Antibody Fv variants against a cytochrome c oxidase subunit

The target was a eukaryotic subunit of cytochrome c oxidase, the terminal enzyme of the respiratory chain. The site comprised a short acidic loop and its flanking helices.

Target sequence: MSDSIELKTVQFDPRFPNQNQTRHCFQSYVDYHKCINAKGEDFAPCKVFWRTYNSLCPVEWTAKWDEQREAGTFPAEI

Starting Fv: VH: QVQLVQSGAEVKKPGASVKVSCKASGYTLAEYAHHWVRQAPGQGLEWMGYIFLELRAQKYNEKFRGKATMTSDTSASTAYMELSSLRSDDTAVYYCARGLDSQRGLLYWGQGTTVTVSS VL: DIVMTQSPSTLSASVGDRVTITCKASQDIAYGLAWYQQKPGKAPKLLISDASTLASGVPSRFSGSGSGTEFTLTISSLQPDDFATYFCQQHDPFPLTFGQGTKLEIK

The two are predicted to dock like this:
């Protein structure tokens, strides 16, 4: 799960030492969508994951992941 | 103490619009989804939609798309619902509601706003 | 849309009785069901969320059970304050939908 998205990102620059932040961003995005899929989009406690991924993730990544989820091609289980 | 206080009853003619307010106290409005639910006289409950400002999310029951418009004003701690092109079958009590911090379900409800549409 | 069907539509009972109200969902909703009590002229009051979890301040004579497509609300010993209309509501998916209600009347 986690390694496939990092590998695609790493094609850009293996010198980036913040792979833990990249993993944290992706995991928080996944955790948000797992939370709302299980509990509903209106479930307030899911907002902690939303806040984390919106703080850590580039908008370009979350926009791409949103498209993938809508298309059924998102690479992680949610 | 969480509290939702709605604006007073309205009597309108067909074709008019009405804007119902729901003032929140005891919490930060933007941090929760606010739902709107209506109840026609002698009828059950119908979910109209929710708005969740912090997450930039909203969803309407398709039955009310184009009829209802939900907005919020965080500086006033108030959620609003506007109903347009009123018809007699829009006569109902309209509630705003908010969920719990740790469970699903609508725990906090406004007292309801009666909107009567008659010619 | 998920259709929530309650039975019975009206129930007559006496103080002290045990009553059961049933709610059926048109598809599997896991544990995603709430129960509300409503008295005339008042907003609904949440009794139970997630099929079986009592809301704060709700007396323990109320209990909920079920999963999937069939759910029950049970009042173990009716009190005068319990004569009201009861609604079930599924939590997810959207649109949120309510059962048509069960009116619990004094016999």
């Amino acid at each position: 799960m986690s390694d496939s998205i990092e590998l695609k990102t790493v094609q850009f620059d293996p010198r980036f030492p913040n792979q833990n932040q990249t993993r944290h961003c992706f995991q928080s995005y996944v955790d948000y969508h797992k939370c709302i899929n299980a509990k509903g989009e209106d479930f307030a406690p899911c907002k902690v994951f939303w806040r984390t991924y919106n703080s850590l993730c580039p908008v370009e990544w979350t926009a791409k992941w949103d498209e993938q989820r809508e298309a059924g091609t998102f690479p992680a289980e949610i | 103490q969480v509290q939702l206080v709605q604006s007073g009853a309205e009597v309108k003619k067909p074709g008019a619009s009405v804007k119902v307010s729901c003032k929140a106290s005891g919490y930060t409005l933007a941090e929760y989804a606010h739902h709107w639910v209506r109840q026609a006289p002698g009828q059950g409950l119908e979910w109209m939609g929710y708005i969740f400002l912090e997450l930039r999310a909203q969803k309407y029951n398709e039955k009310f798309r184009g009829k209802a418009t939900m907005t919020s004003d965080t500086s006033a701690s108030t959620a609003y619902m506007e109903l347009s092109s009123l018809r007699s079958d829009d006569t109902a009590v309209y509630y705003c509601a908010r969920g719990l911090d740790s469970q699903r379900g609508l725990l906090y409800w406004g007292q309801g706003t009666t909107v009567t549409v008659s010619s | 849309d998920i259709v929530m069907t309650q039975s019975p539509s009206t129930l007559s009972a006496s103080v002290g009785d045990r009553v059961t109200i049933t709610c059926k969902a048109s598809q599997d909703i896991a544990y995603g069901l709430a129960w509300y009590q409503q008295k005339p002229g008042k907003a609904p009051k949440l009794l139970i969320s997630d099929a079986s979890t009592l809301a704060s301040g709700v007396p323990s004579r109320f209990s909920g059970s079920g999963s999937g497509t069939e759910f029950t609300l049970t009042i173990s010993s009716l009190q005068p304050d319990d004569f009201a209309t009861y609604f079930c509501q599924q939590h997810d998916p959207f649109p949120l939908t309510f059962g048509q209600g069960t009116k619990l009347e004094i016999k």

Numbering ran sequentially along each chain, not by an antibody scheme. The target loop consisted of Gly40, Glu41, Asp42 and Phe43, and the following helix presented Ala44, Pro45, Lys47, Trp50 and Arg51. All structures and binding outcomes were computed predictions, with nothing measured experimentally.

Step 1, heavy-chain K59N in CDR-H2, lowered computed binding. Lys59 had formed a salt bridge with target Glu41, which a shorter, neutral asparagine could not supply. The variant's pose was uncertain, so the lost charge pair was only a likely cause.

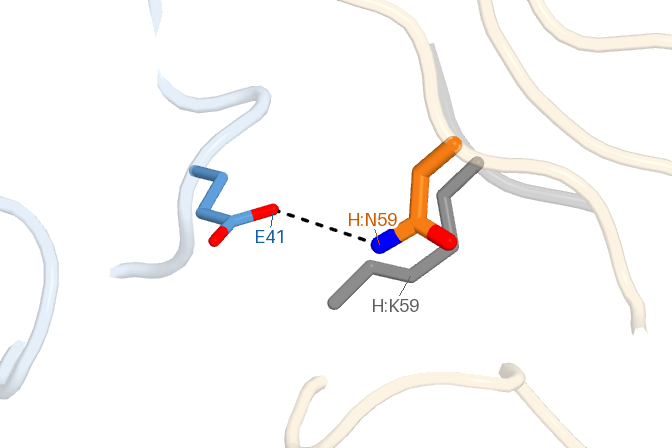
Heavy-chain K59N beside target Glu41, with the old side chain gray, the new one orange and the target residue blue. Dashes in these pictures mark polar contacts in a single prediction; only those that persist from model to model count as bonds in the text.

In step 2, heavy-chain E31Y in CDR-H1 was predicted to bind worse. Glu31 had made a backbone hydrogen bond to target Lys47 and a salt bridge with target Arg51. No reliable pose emerged, but removing the acid opposite that arginine plausibly mattered.

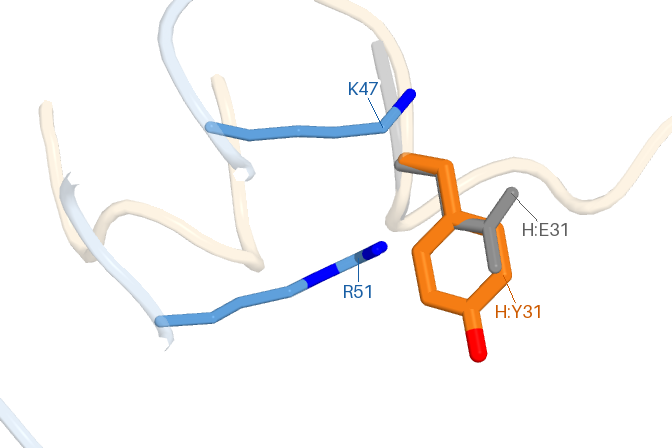
Heavy-chain E31Y laid onto the earlier pose, with target Lys47 and Arg51.

Step 3 combined heavy-chain L55F+R56Y in CDR-H2, and computed binding went down. Leu55 had rested against target Tyr32, Lys47 and Trp50, and Arg56 against the same tryptophan. The new rings may have crowded this patch, although the variant could not be placed confidently and neither edit was tested alone.

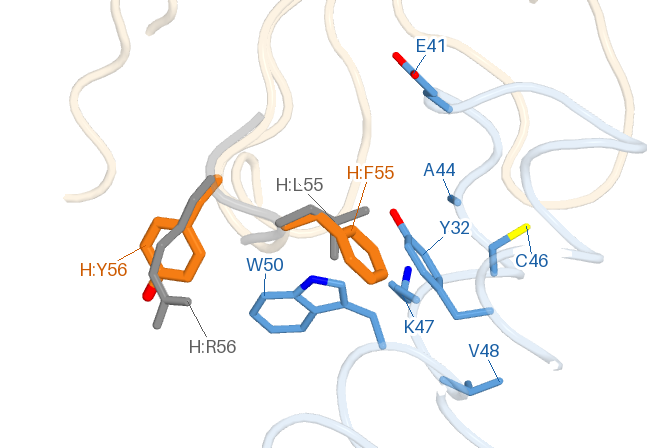
Heavy-chain L55F+R56Y overlaid on the earlier pose, near target Tyr32, Lys47 and Trp50.

With light-chain D92S in CDR-L3, step 4 reduced predicted binding. Asp92 had only grazed target Asn37 and Gly40, and the serine's position was unresolved, so the contacts did not explain the loss.

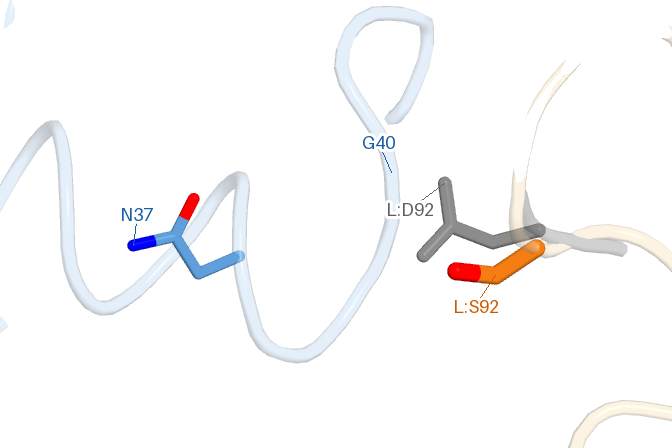
Light-chain D92S laid onto the earlier pose, with target Asn37 and Gly40.

Heavy-chain H35Q in CDR-H1, step 5, was predicted to bind worse. His35 had both hydrogen-bonded to and packed against target Asp42. Glutamine could also donate a hydrogen bond, so the ring's shape may have mattered, but there was no dependable pose to check.

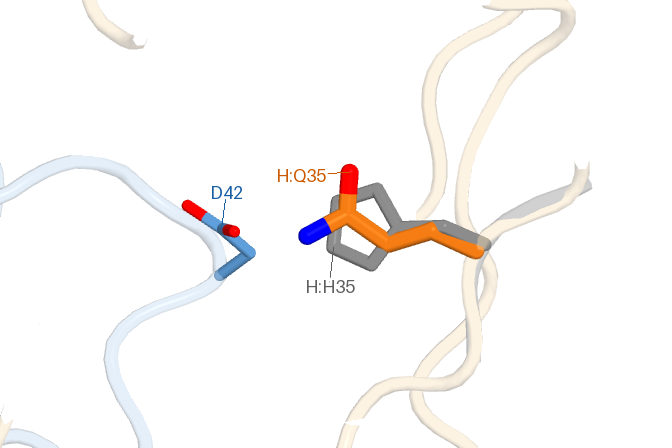
Heavy-chain H35Q superimposed on the earlier pose, beside target Asp42.

Step 6 introduced heavy-chain K59Y, and computed binding fell. The variant had no trustworthy placement. Both a small amide and a large aromatic had now fared worse than lysine, suggesting that the positive charge facing target Glu41 was what counted.

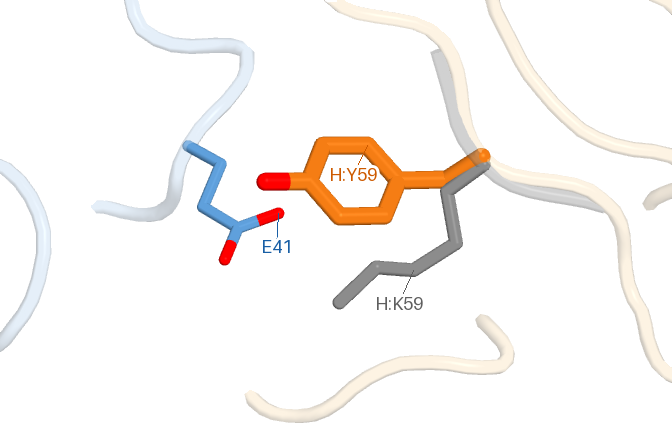
Heavy-chain K59Y overlaid on the earlier pose, beside target Glu41.

Step 7, heavy-chain F52W in CDR-H2, raised computed binding. Phe52 had packed against target Asp42 and Ala44. Tryptophan kept both and also reached target Phe43 and Lys47, while heavy-chain Leu55 lost its contact with that lysine. The broader indole ring probably covered the junction of loop and helix more fully. This variant replaced the start as the working design.

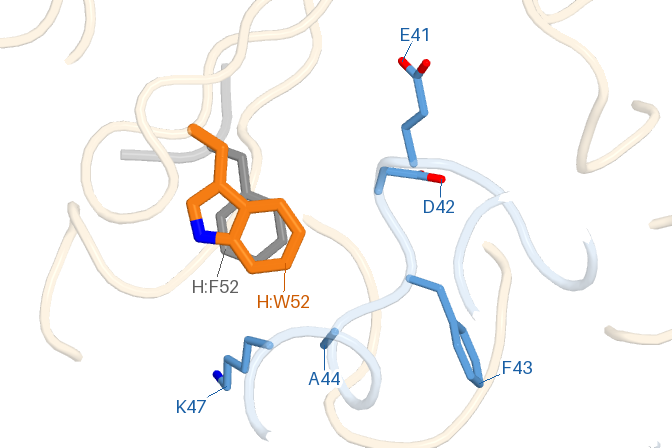
Heavy-chain F52W among target Glu41, Asp42, Phe43, Ala44 and Lys47.

In step 8, heavy-chain E31D + light-chain A55I was predicted to bind better. In the working design, heavy-chain Glu31 had shown only its backbone hydrogen bond to target Lys47. Asp31 kept this and regained the salt bridge to target Arg51, perhaps because the shorter side chain positioned its charge more steadily. Light-chain position 55, in CDR-L2, made no consistent target contact before or after. Neither edit was isolated, and both were carried forward.

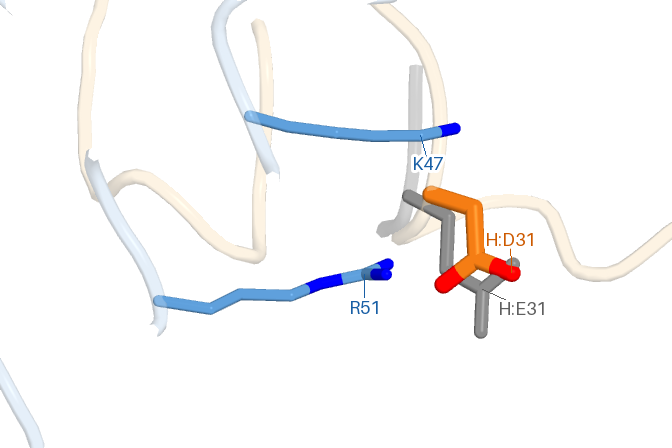
Heavy-chain E31D with target Lys47 and Arg51.

Light-chain D92W, step 9, sent computed binding sharply down. Asp92 by then lay against target Gly40, and the tryptophan variant could not be positioned reliably. Bulk may have hurt so near the loop backbone, but serine's earlier loss suggested that aspartate's charge or shape also contributed.

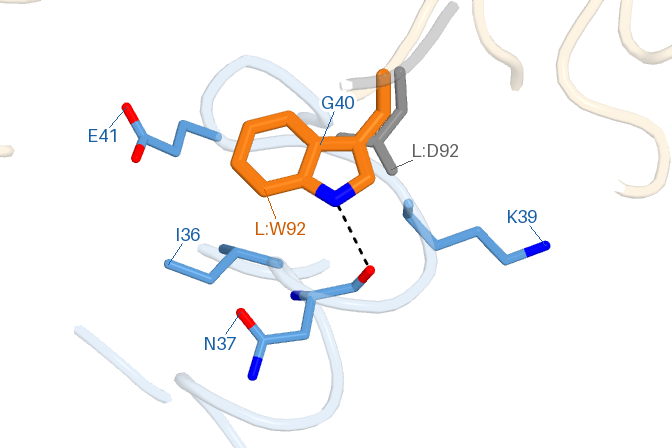
Light-chain D92W near target Asn37, Lys39, Gly40 and Glu41.

Step 10, heavy-chain S102D + light-chain G32N, was predicted to bind far worse. Heavy-chain position 102, in CDR-H3, brushed target Phe43 and Pro45 with either side chain, and light-chain position 32, in CDR-L1, had no stable contact in either form. Elsewhere, heavy-chain Lys59 stopped packing against target Glu41. An acid beside nonpolar residues may have been costly, but these small changes did not account for so large a drop.

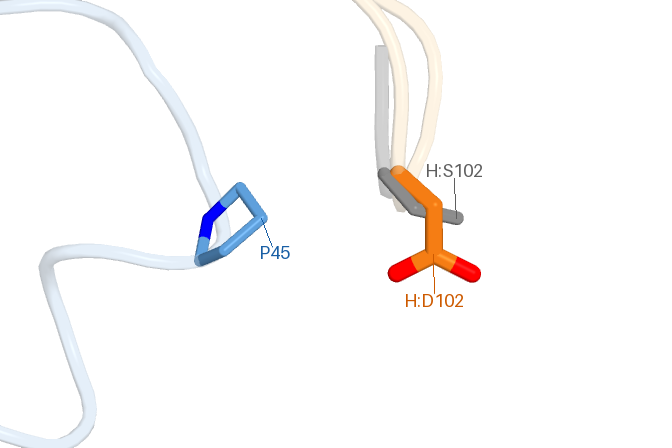
Heavy-chain S102D beside target Pro45.

After heavy-chain Q103H in CDR-H3, step 11, computed binding went down. Glutamine and histidine each made only glancing contact with target Phe43, leaving the difference unexplained.

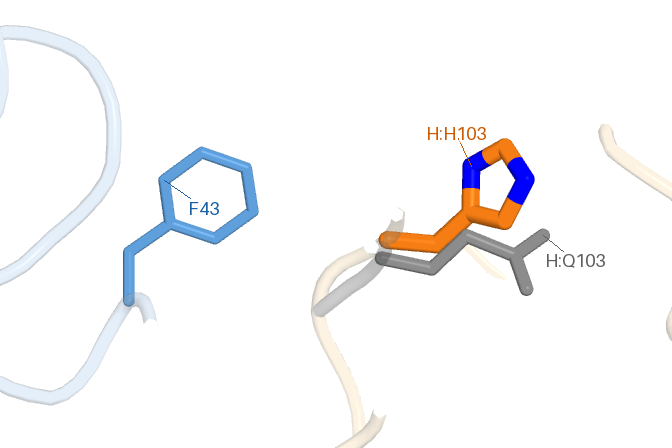
Heavy-chain Q103H beside target Phe43.

Step 12 paired heavy-chain L55W+L100F, and predicted binding dropped steeply. Leu55 had sat against target Tyr32 and Trp50, while Leu100 in CDR-H3 had just reached target Ala44. The new arrangement was uncertain. As in step 3, an aromatic at heavy-chain position 55 accompanied a loss, hinting at limited room, though the partner edit could have been responsible each time.

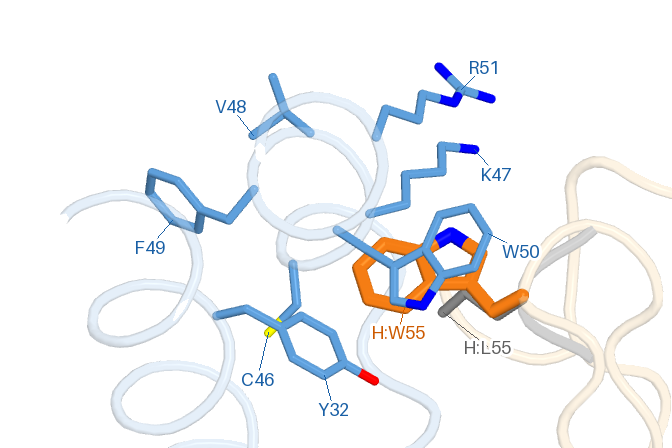
Heavy-chain L55W laid onto the earlier pose, near target Tyr32, Lys47, Trp50 and Arg51.

In step 13, heavy-chain D101L + light-chain D92S was predicted to bind much worse. Heavy-chain Asp101 in CDR-H3 had skimmed target Ala44 and Pro45, and light-chain Asp92 had packed against target Gly40. With both acids removed, no convincing pose was found. D92S alone had been unfavorable in the starting design, so the share due to D101L remained unknown.

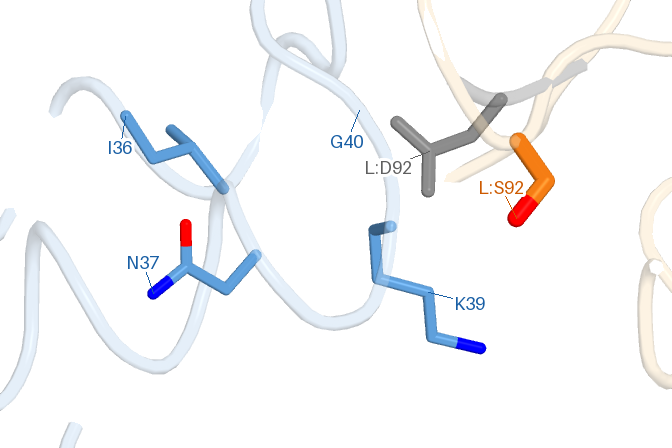
Light-chain D92S overlaid on the earlier pose, with target Ile36, Asn37, Lys39 and Gly40.

Heavy-chain S102D+Q103E, step 14, cut computed binding heavily. Both original residues had lightly touched target Phe43, with Ser102 also near target Pro45, and their replacements could not be located with confidence. Both variants containing S102D had now lost badly, consistent with a cost of stripping water from acids beside this nonpolar patch, although that edit was never made alone.

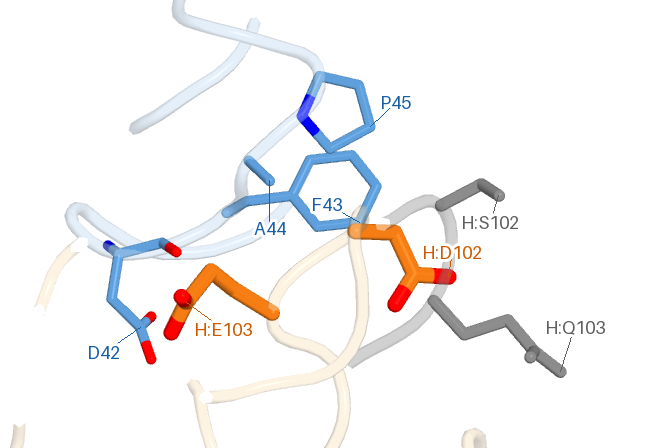
Heavy-chain S102D+Q103E superimposed on the earlier pose, with target Asp42, Phe43, Ala44 and Pro45.

Step 15 combined heavy-chain A57S+L100S, and computed binding went up. Ala57 in CDR-H2 had lacked a steady contact, whereas Ser57 brushed target Glu41. Ser100 kept leucine's faint contact with target Ala44 and added one with Pro45. Elsewhere, heavy-chain Tyr50 gained packing against target Asp42, and light-chain Phe94 lost it against target Gly40. The small polar side chains may have let the loops settle differently, but neither could be credited separately. Both entered the working design.

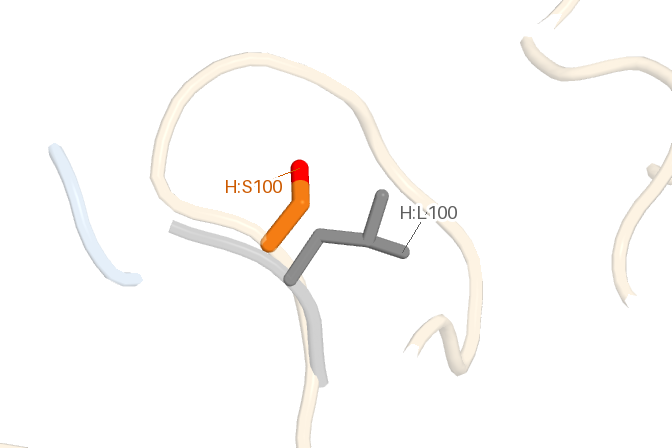
Heavy-chain L100S, with no target residue close enough to be drawn.

The best design overall carried heavy-chain E31D+F52W+A57S+L100S and light-chain A55I. It was predicted to bind far better than the start, with moderate confidence in the modelled interface.

Final Fv: VH: QVQLVQSGAEVKKPGASVKVSCKASGYTLADYAHHWVRQAPGQGLEWMGYIWLELRSQKYNEKFRGKATMTSDTSASTAYMELSSLRSDDTAVYYCARGSDSQRGLLYWGQGTTVTVSS VL: DIVMTQSPSTLSASVGDRVTITCKASQDIAYGLAWYQQKPGKAPKLLISDASTLISGVPSRFSGSGSGTEFTLTISSLQPDDFATYFCQQHDPFPLTFGQGTKLEIK

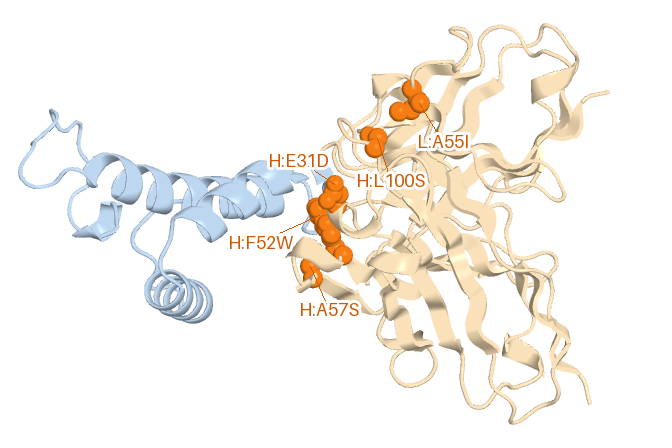
The whole final complex, with the target pale blue, the binder pale orange and side chains that differ from the start as orange spheres.

Taken together, the predictions favored aromatic cover over the target's acidic loop, with matching charges on either side. Heavy-chain Trp52, the only edit to raise computed binding by itself, spanned target Asp42, Phe43, Ala44 and Lys47. Heavy-chain His35 hydrogen-bonded to target Asp42, which was also surrounded by heavy-chain Ala33 and Tyr50 and light-chain Phe94. Target Glu41 was best served by a positive partner, heavy-chain Lys59. The basic helix took acids: heavy-chain Asp31 and Glu54 paired with target Arg51, and heavy-chain Asp101 with target Lys47 in the final model. Around this core, heavy-chain Leu55 met target Tyr32 and Trp50, light-chain Asp92 met target Gly40, and heavy-chain Arg104 lay against target Phe43 and Lys39 despite sharing the lysine's charge.

The predictions argued against replacing heavy-chain His35 or removing the charge at heavy-chain positions 31 and 59 or light-chain position 92. Histidine also fared worse than glutamine at heavy-chain position 103. On the weaker evidence of paired edits, they favored serines at heavy-chain positions 57 and 100, and disfavored aromatics at 55, 56 and 100 and acids at 102 and 103.